# Reading a minibinder interface on an ECF-type sigma factor

A surface that mixes oily side chains with charged ones poses a problem: a binder must cover the former without stranding the latter away from water. The site here, on an RNA polymerase ECF-type sigma factor from Bacillales, has this mixed character across its helices and a neighbouring loop.

Target sequence: MKEENVKPWLFRMRQGEEEAFQEVYRATRTYAYNLIYFLAPHKQDVDDMMSEVYVELIRSIDRYDVEQPFIPWFNGLIVRQVRNWNRSIWRRFRLLERVKEKGYEAPVAGMEDKLGAISDELEVIPAVEKLSFKLKEIVVLRYYQNCSLEEIAAILQIPLGTVKSRHHLAMKKLREHFEHRINPEEASFHVH

Starting binder, 64 residues: PRNKFAGLTPKQRRMLRSFLRLQFRIFKVEARRRGISGTEAEFLELFAKDWGLDVEHVRALFAE

Structure prediction before any mutation:
Amino acid sequence: MKEENVKPWLFRMRQGEEEAFQEVYRATRTYAYNLIYFLAPHKQDVDDMMSEVYVELIRSIDRYDVEQPFIPWFNGLIVRQVRNWNRSIWRRFRLLERVKEKGYEAPVAGMEDKLGAISDELEVIPAVEKLSFKLKEIVVLRYYQNCSLEEIAAILQIPLGTVKSRHHLAMKKLREHFEHRINPEEASFHVH
Amino acid sequence: PRNKFAGLTPKQRRMLRSFLRLQFRIFKVEARRRGISGTEAEFLELFAKDWGLDVEHVRALFAE
């Protein structure tokens, strides 16, 4: 997702043009899905989180400062929705999932499943999933969204020093995870 | 039951209408691929239930 592909539609959306929202959705949906997928503790909630993000976008777009980049603002919106997610509040009845469970063809719930295939192939995804949410949001913003630590501090509204310390701890935990996997001979000696 | 449409300005309601109409179109395509048939009204009831929304609120929104 690029600022230039979204901003013209955002301005028209803010002016009340109904069809402009569909163009904003088209330009942002894969980006939002990918970010939510990596942040969500339970992947079965991703579609509901997507819905909440776009409802919140509608409610809050007039508060977006047009002099500032949209993508960092949208990242902050997404992270806040995932962080504050309360499953008990949402009552979404998964009708199509229930039909699938009763023997109909097994459709994929997400429209862009390339992350699912990527996550099956990457050892880093399981390690990131084990991080606490406070560490995971740093890693995801830094490495999947290519945000600087300064940008992350602004997005999360926390001190830069806190971001730096959380980033350091997250990277330490990830390195420890891969060291145990890369050095199986030491693990074999302890197991055997 | 909570009304997720409460407190929206007319502009926000138009945007929500656009979002839900797109999602309803996607829902109908996917339901038909799974062999589910029905009238437009029946699909709207299924969609509203699938999304945890009051179908009469969705009908009112779409009629605006």

All structures and binding outcomes here come from prediction, and none from measurement. Each candidate is built on and compared with the template, the best design so far, which at first is the starting binder.

## Along the binder's helices

Grafting E30I onto the template is predicted to loosen its grip greatly. Binder Glu30, in the first helix, has no stable contact with the target, and the Ile30 candidate cannot be placed reliably. The contacts do not explain this loss.

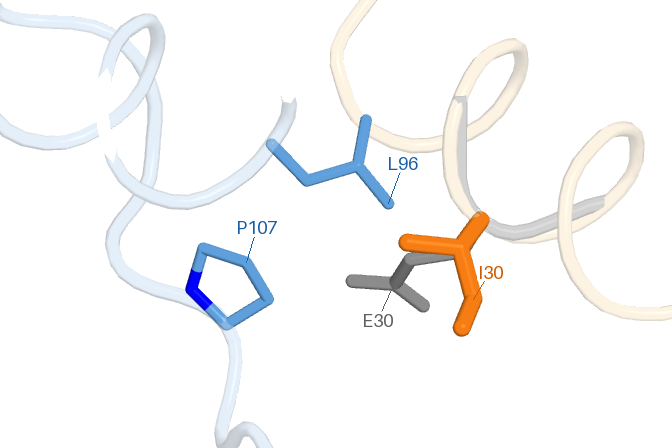
E30I overlaid on the template's pose near target Leu96 and Pro107, with the old side chain gray, the new one orange and target residues blue. Dashes in these pictures mark polar contacts in a single prediction; the description keeps to bonds found in a majority of the models.

For K11R/R34Q, modelled affinity declines. Binder Arg11 keeps the lysine's hydrogen bond to the backbone of target Arg14 and adds a salt bridge to target Asp62. Binder Gln34 settles against target Leu96 and Glu97, which the arginine only grazes. Added contacts evidently need not mean a better design, and neither edit can be blamed alone.

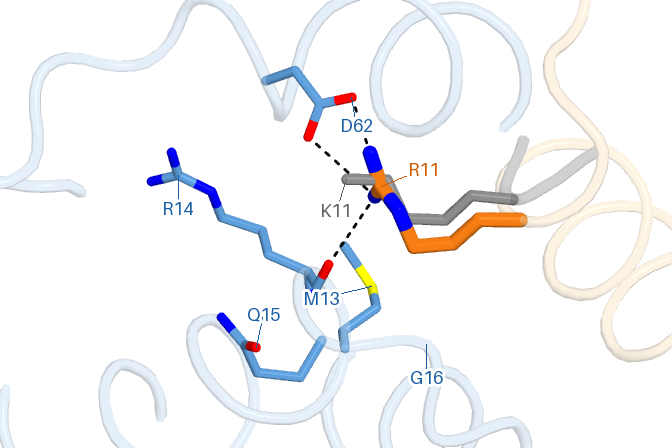
K11R with target Arg14, Gly16 and Asp62.

Predicted affinity for W51A falls steeply. Binder Trp51, in the second helix, rests against target Ser51, whereas Ala51 leaves no dependable model of the complex. The large indole ring probably fills space or supports the binder's fold in a way a methyl group cannot.

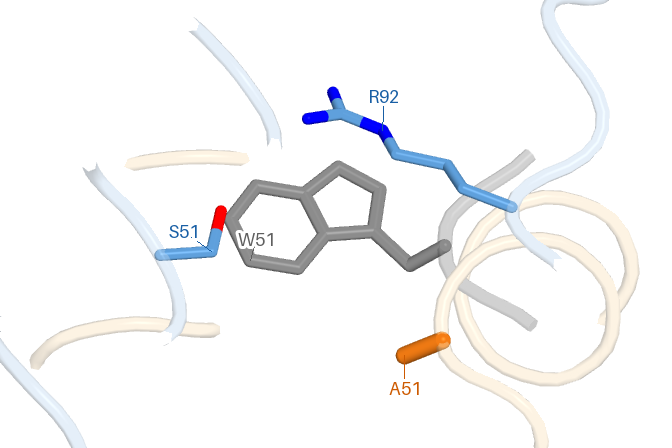
W51A overlaid on the template's pose, with target Ser51 and Arg92.

The pair R2N/L16R is computed to reduce affinity severely, and its placement becomes uncertain. Binder Arg2 has no lasting contact here, while binder Leu16 lies against target Ile58. Forcing a charge onto that hydrophobic contact is the likelier cause, although the edits are not separated.

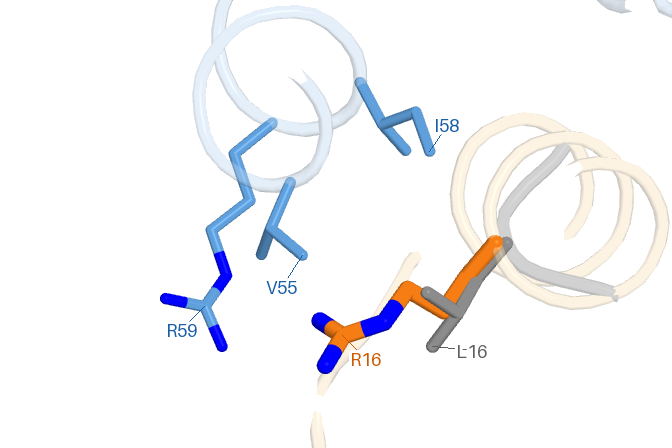
L16R overlaid on the template's pose, with target Val55, Ile58 and Arg59.

## The binder's N-terminal loop and the target's loop

Adding K4E/R34E is expected to weaken the hold. The backbone of binder Lys4 hydrogen-bonds to target Arg59, but Glu4 merely brushes that residue despite its complementary charge. Binder Glu34 lies against target Leu96. The lost hydrogen bond may matter, though either edit could be responsible.

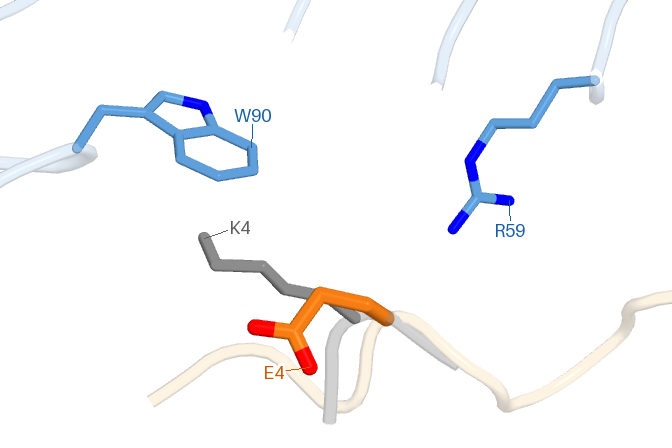
K4E with target Arg59 and Trp90.

With K4V, modelled affinity improves. Binder Val4 preserves the backbone hydrogen bond to target Arg59 and adds contact with target Val55. A compact, branched hydrocarbon plausibly suits this nonpolar spot better than a flexible, charged lysine. K4V enters the template.

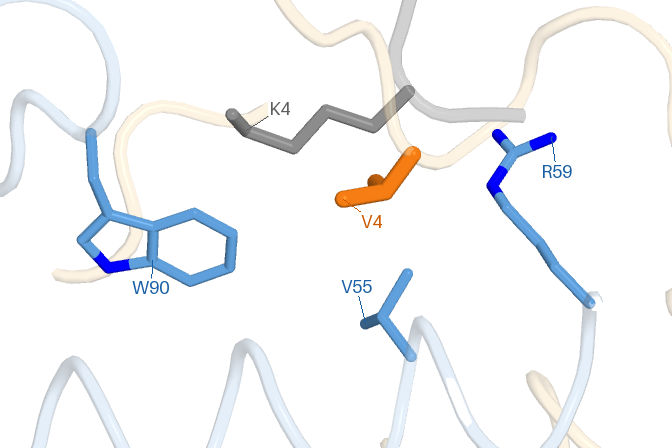
K4V with target Val55, Arg59 and Trp90.

Predicted affinity for I26E/R34Q goes up. Binder Ile26 has no regular partner, but Glu26 forms a salt bridge with target Arg29. Binder position 34 touches target Leu96 before and after, while binder Arg2 and Trp51 gain contact with target Ile89 and Trp90, respectively. The new charge pair is an attractive explanation, but it is not tested alone. Both edits are carried forward.

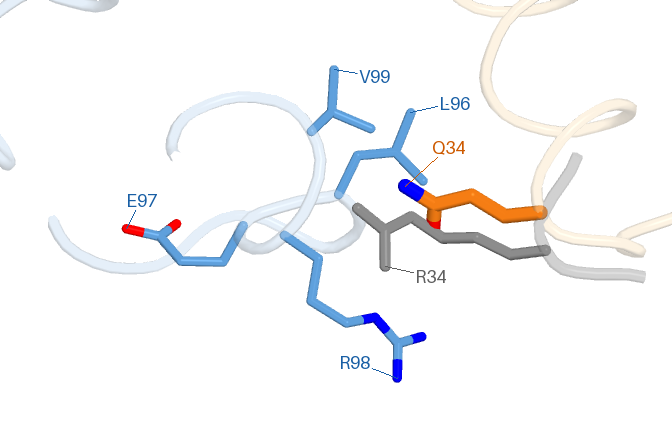
R34Q with target Leu96, Glu97 and Val99.

D50A is computed to be affinity-reducing. Binder Asp50, in the second helix, touches target Leu95 and hydrogen-bonds to its backbone; Ala50 only skims target Arg94. The binder also loses contacts with target Ile89 and Trp90. The carboxylate seems to steady the target's loop, a job for which alanine has no polar side chain.

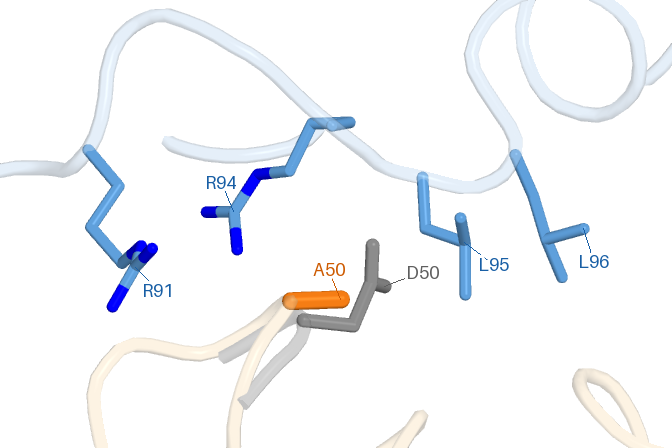
D50A with target Arg94, Leu95 and Leu96.

## The hydrophobic contacts of the first helix

Introducing L22I is predicted to tighten the grip. Binder Leu22 meets target Tyr25, whereas Ile22 also reaches target Phe21 and Gln22. Size is unchanged, so branching nearer the backbone probably gives a better fit. Binder Lys11 meanwhile trades target Arg14, Gly16 and Asp62 for Gln15. L22I joins the template.

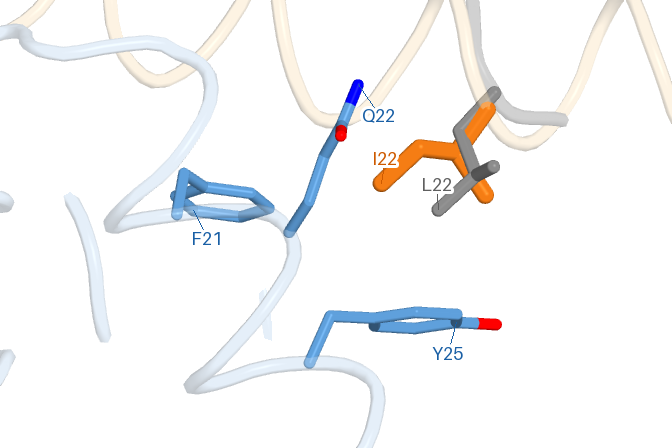
L22I with target Phe21, Gln22 and Tyr25.

For F5H/A31E, modelled affinity drops sharply. Binder Phe5 makes only glancing contact with target Arg59, while binder Ala31 sits against target Leu96. With both changed, no trustworthy arrangement emerges. A larger, charged side chain beside the leucine is a plausible culprit, but His5 may contribute.

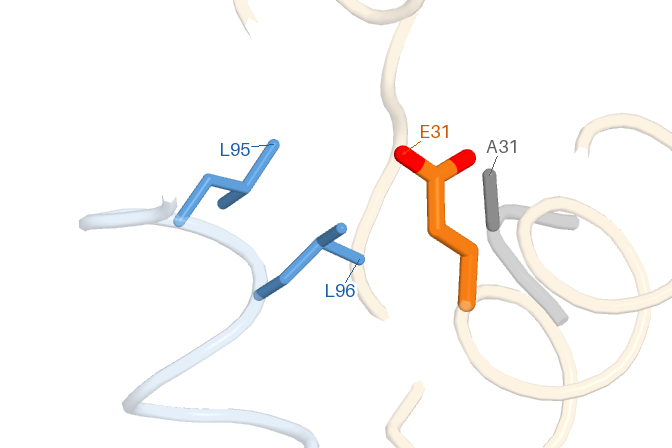
A31E with target Leu95 and Leu96.

Predicted affinity for A31D alone falls a long way. Binder Asp31 loses the alanine's contact with target Leu96, the binder shifts, and its Phe27 also leaves that leucine. This supports the inference that a carboxylate, which is costly to strip of water, does not suit this nonpolar contact.

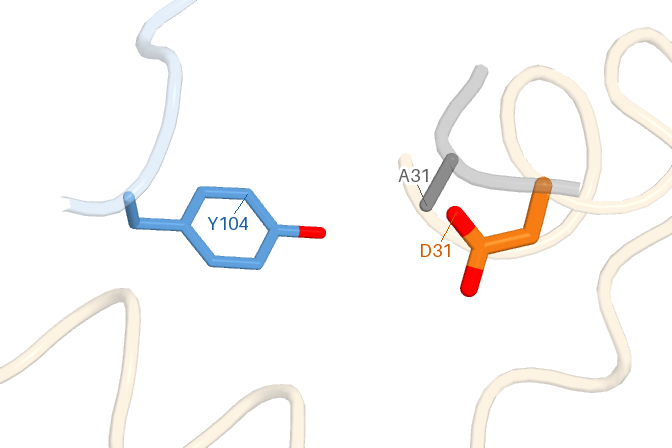
A31D with the template overlaid on the new pose, near target Tyr104.

## The polar rim and the aromatic patch

K11E is computed to be roughly affinity-neutral. Binder Glu11 still touches target Gln15 but lacks the lysine's hydrogen bond to it. Tolerance of a charge reversal suggests that this bond contributes little, perhaps because water competes for it. The template keeps Lys11.

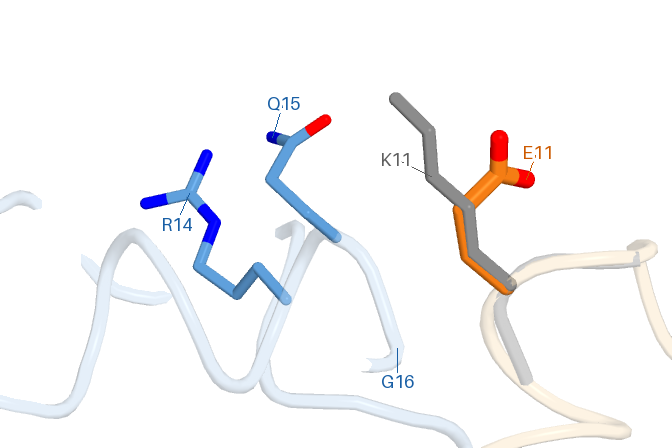
K11E with target Arg14, Gln15 and Gly16.

Placing R2N on the template leaves its predicted grip about the same. In this template, binder Arg2 forms salt bridges with target Glu52 and Glu56 and touches target Ile89, but also lies near the like charge of target Arg59. Asn2 gives up all of these, and binder Pro1 picks up target Trp90, so gains and losses may cancel. The result also points toward L16R in the earlier pair, though the template has since changed. Arg2 stays.

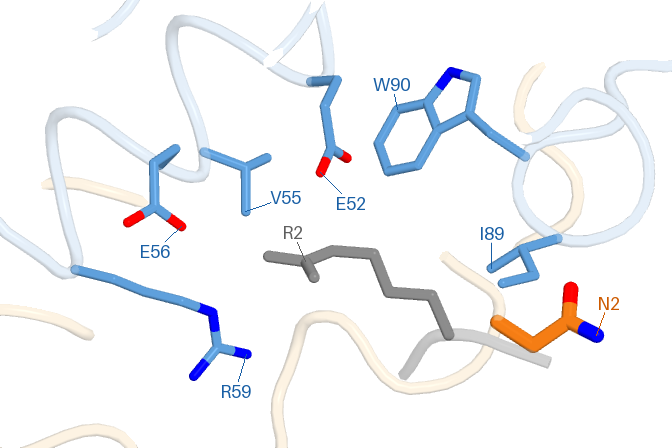
R2N with target Glu52, Glu56, Arg59 and Ile89.

With Q34R, modelled affinity shows no real departure from the template. Binder Arg34 keeps contact with target Leu96 but loses the glutamine's hydrogen bond to the backbone of target Glu97. Binder Ala31 also parts from target Leu96, and binder Asp50 from target Arg92. That this reversal costs so little suggests I26E drove the earlier joint gain. Gln34 stays.

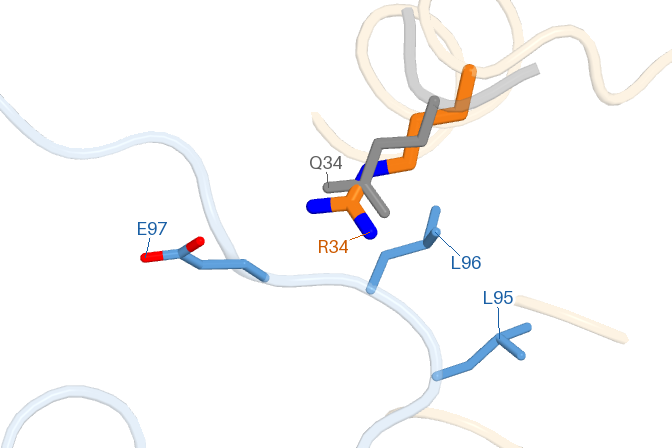
Q34R with target Leu95, Leu96 and Glu97.

Predicted affinity for I22W goes down greatly. Binder Trp22 retains target Gln22 and Tyr25 and reaches target Arg26, but loses target Phe21, and the whole binder moves. The indole is probably too bulky for a place that accepts leucine and prefers isoleucine. The template keeps Ile22.

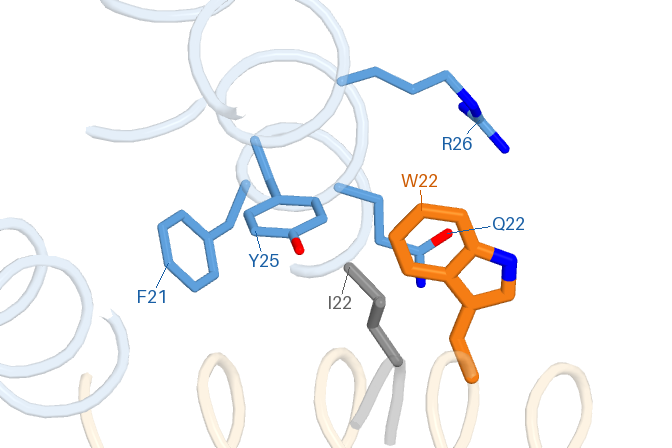
I22W with target Phe21, Gln22, Tyr25 and Arg26.

## The interface as a whole

The best design overall carries K4V/L22I/I26E/R34Q. It is predicted to bind far better than the starting binder, and its interface is modelled with confidence.

Final binder: PRNVFAGLTPKQRRMLRSFLRIQFREFKVEARRQGISGTEAEFLELFAKDWGLDVEHVRALFAE

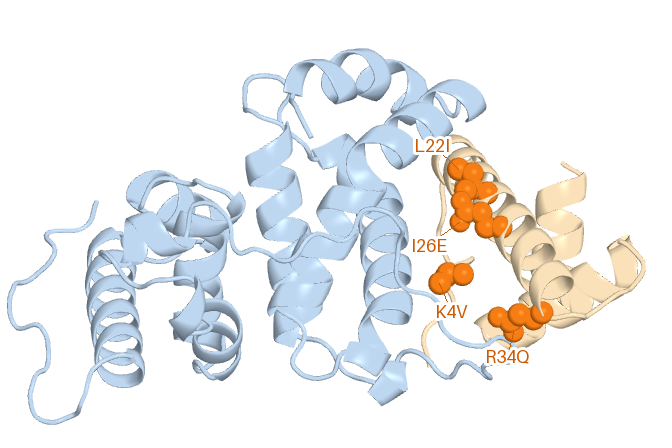
The final complex, with the target pale blue, the binder pale orange and side chains that differ from the start as orange spheres.

The predictions favor closely fitted nonpolar side chains on the binder: valine at position 4 against target Val55 and Trp90, isoleucine at 22 against target Phe21 and Tyr25, alanine at 31 against target Leu96, and tryptophan at 51 by target Ser51. Leucine at 16 probably belongs in this group, covering target Ile58. Binder Met15 and Phe19 also lie against the hydrophobic face, but are untested.

Among polar groups, the models favor binder Asp50 reaching the backbone of target Leu95 and, less certainly, binder Glu26 pairing with target Arg29. Binder Glu30 is worth retaining, although the reason is unclear, while binder positions 2, 11 and 34 tolerate some change. The predictions argue against acids at binder position 31, tryptophan at 22, isoleucine at 30, alanine at 50 or 51, and probably a positive charge at 16.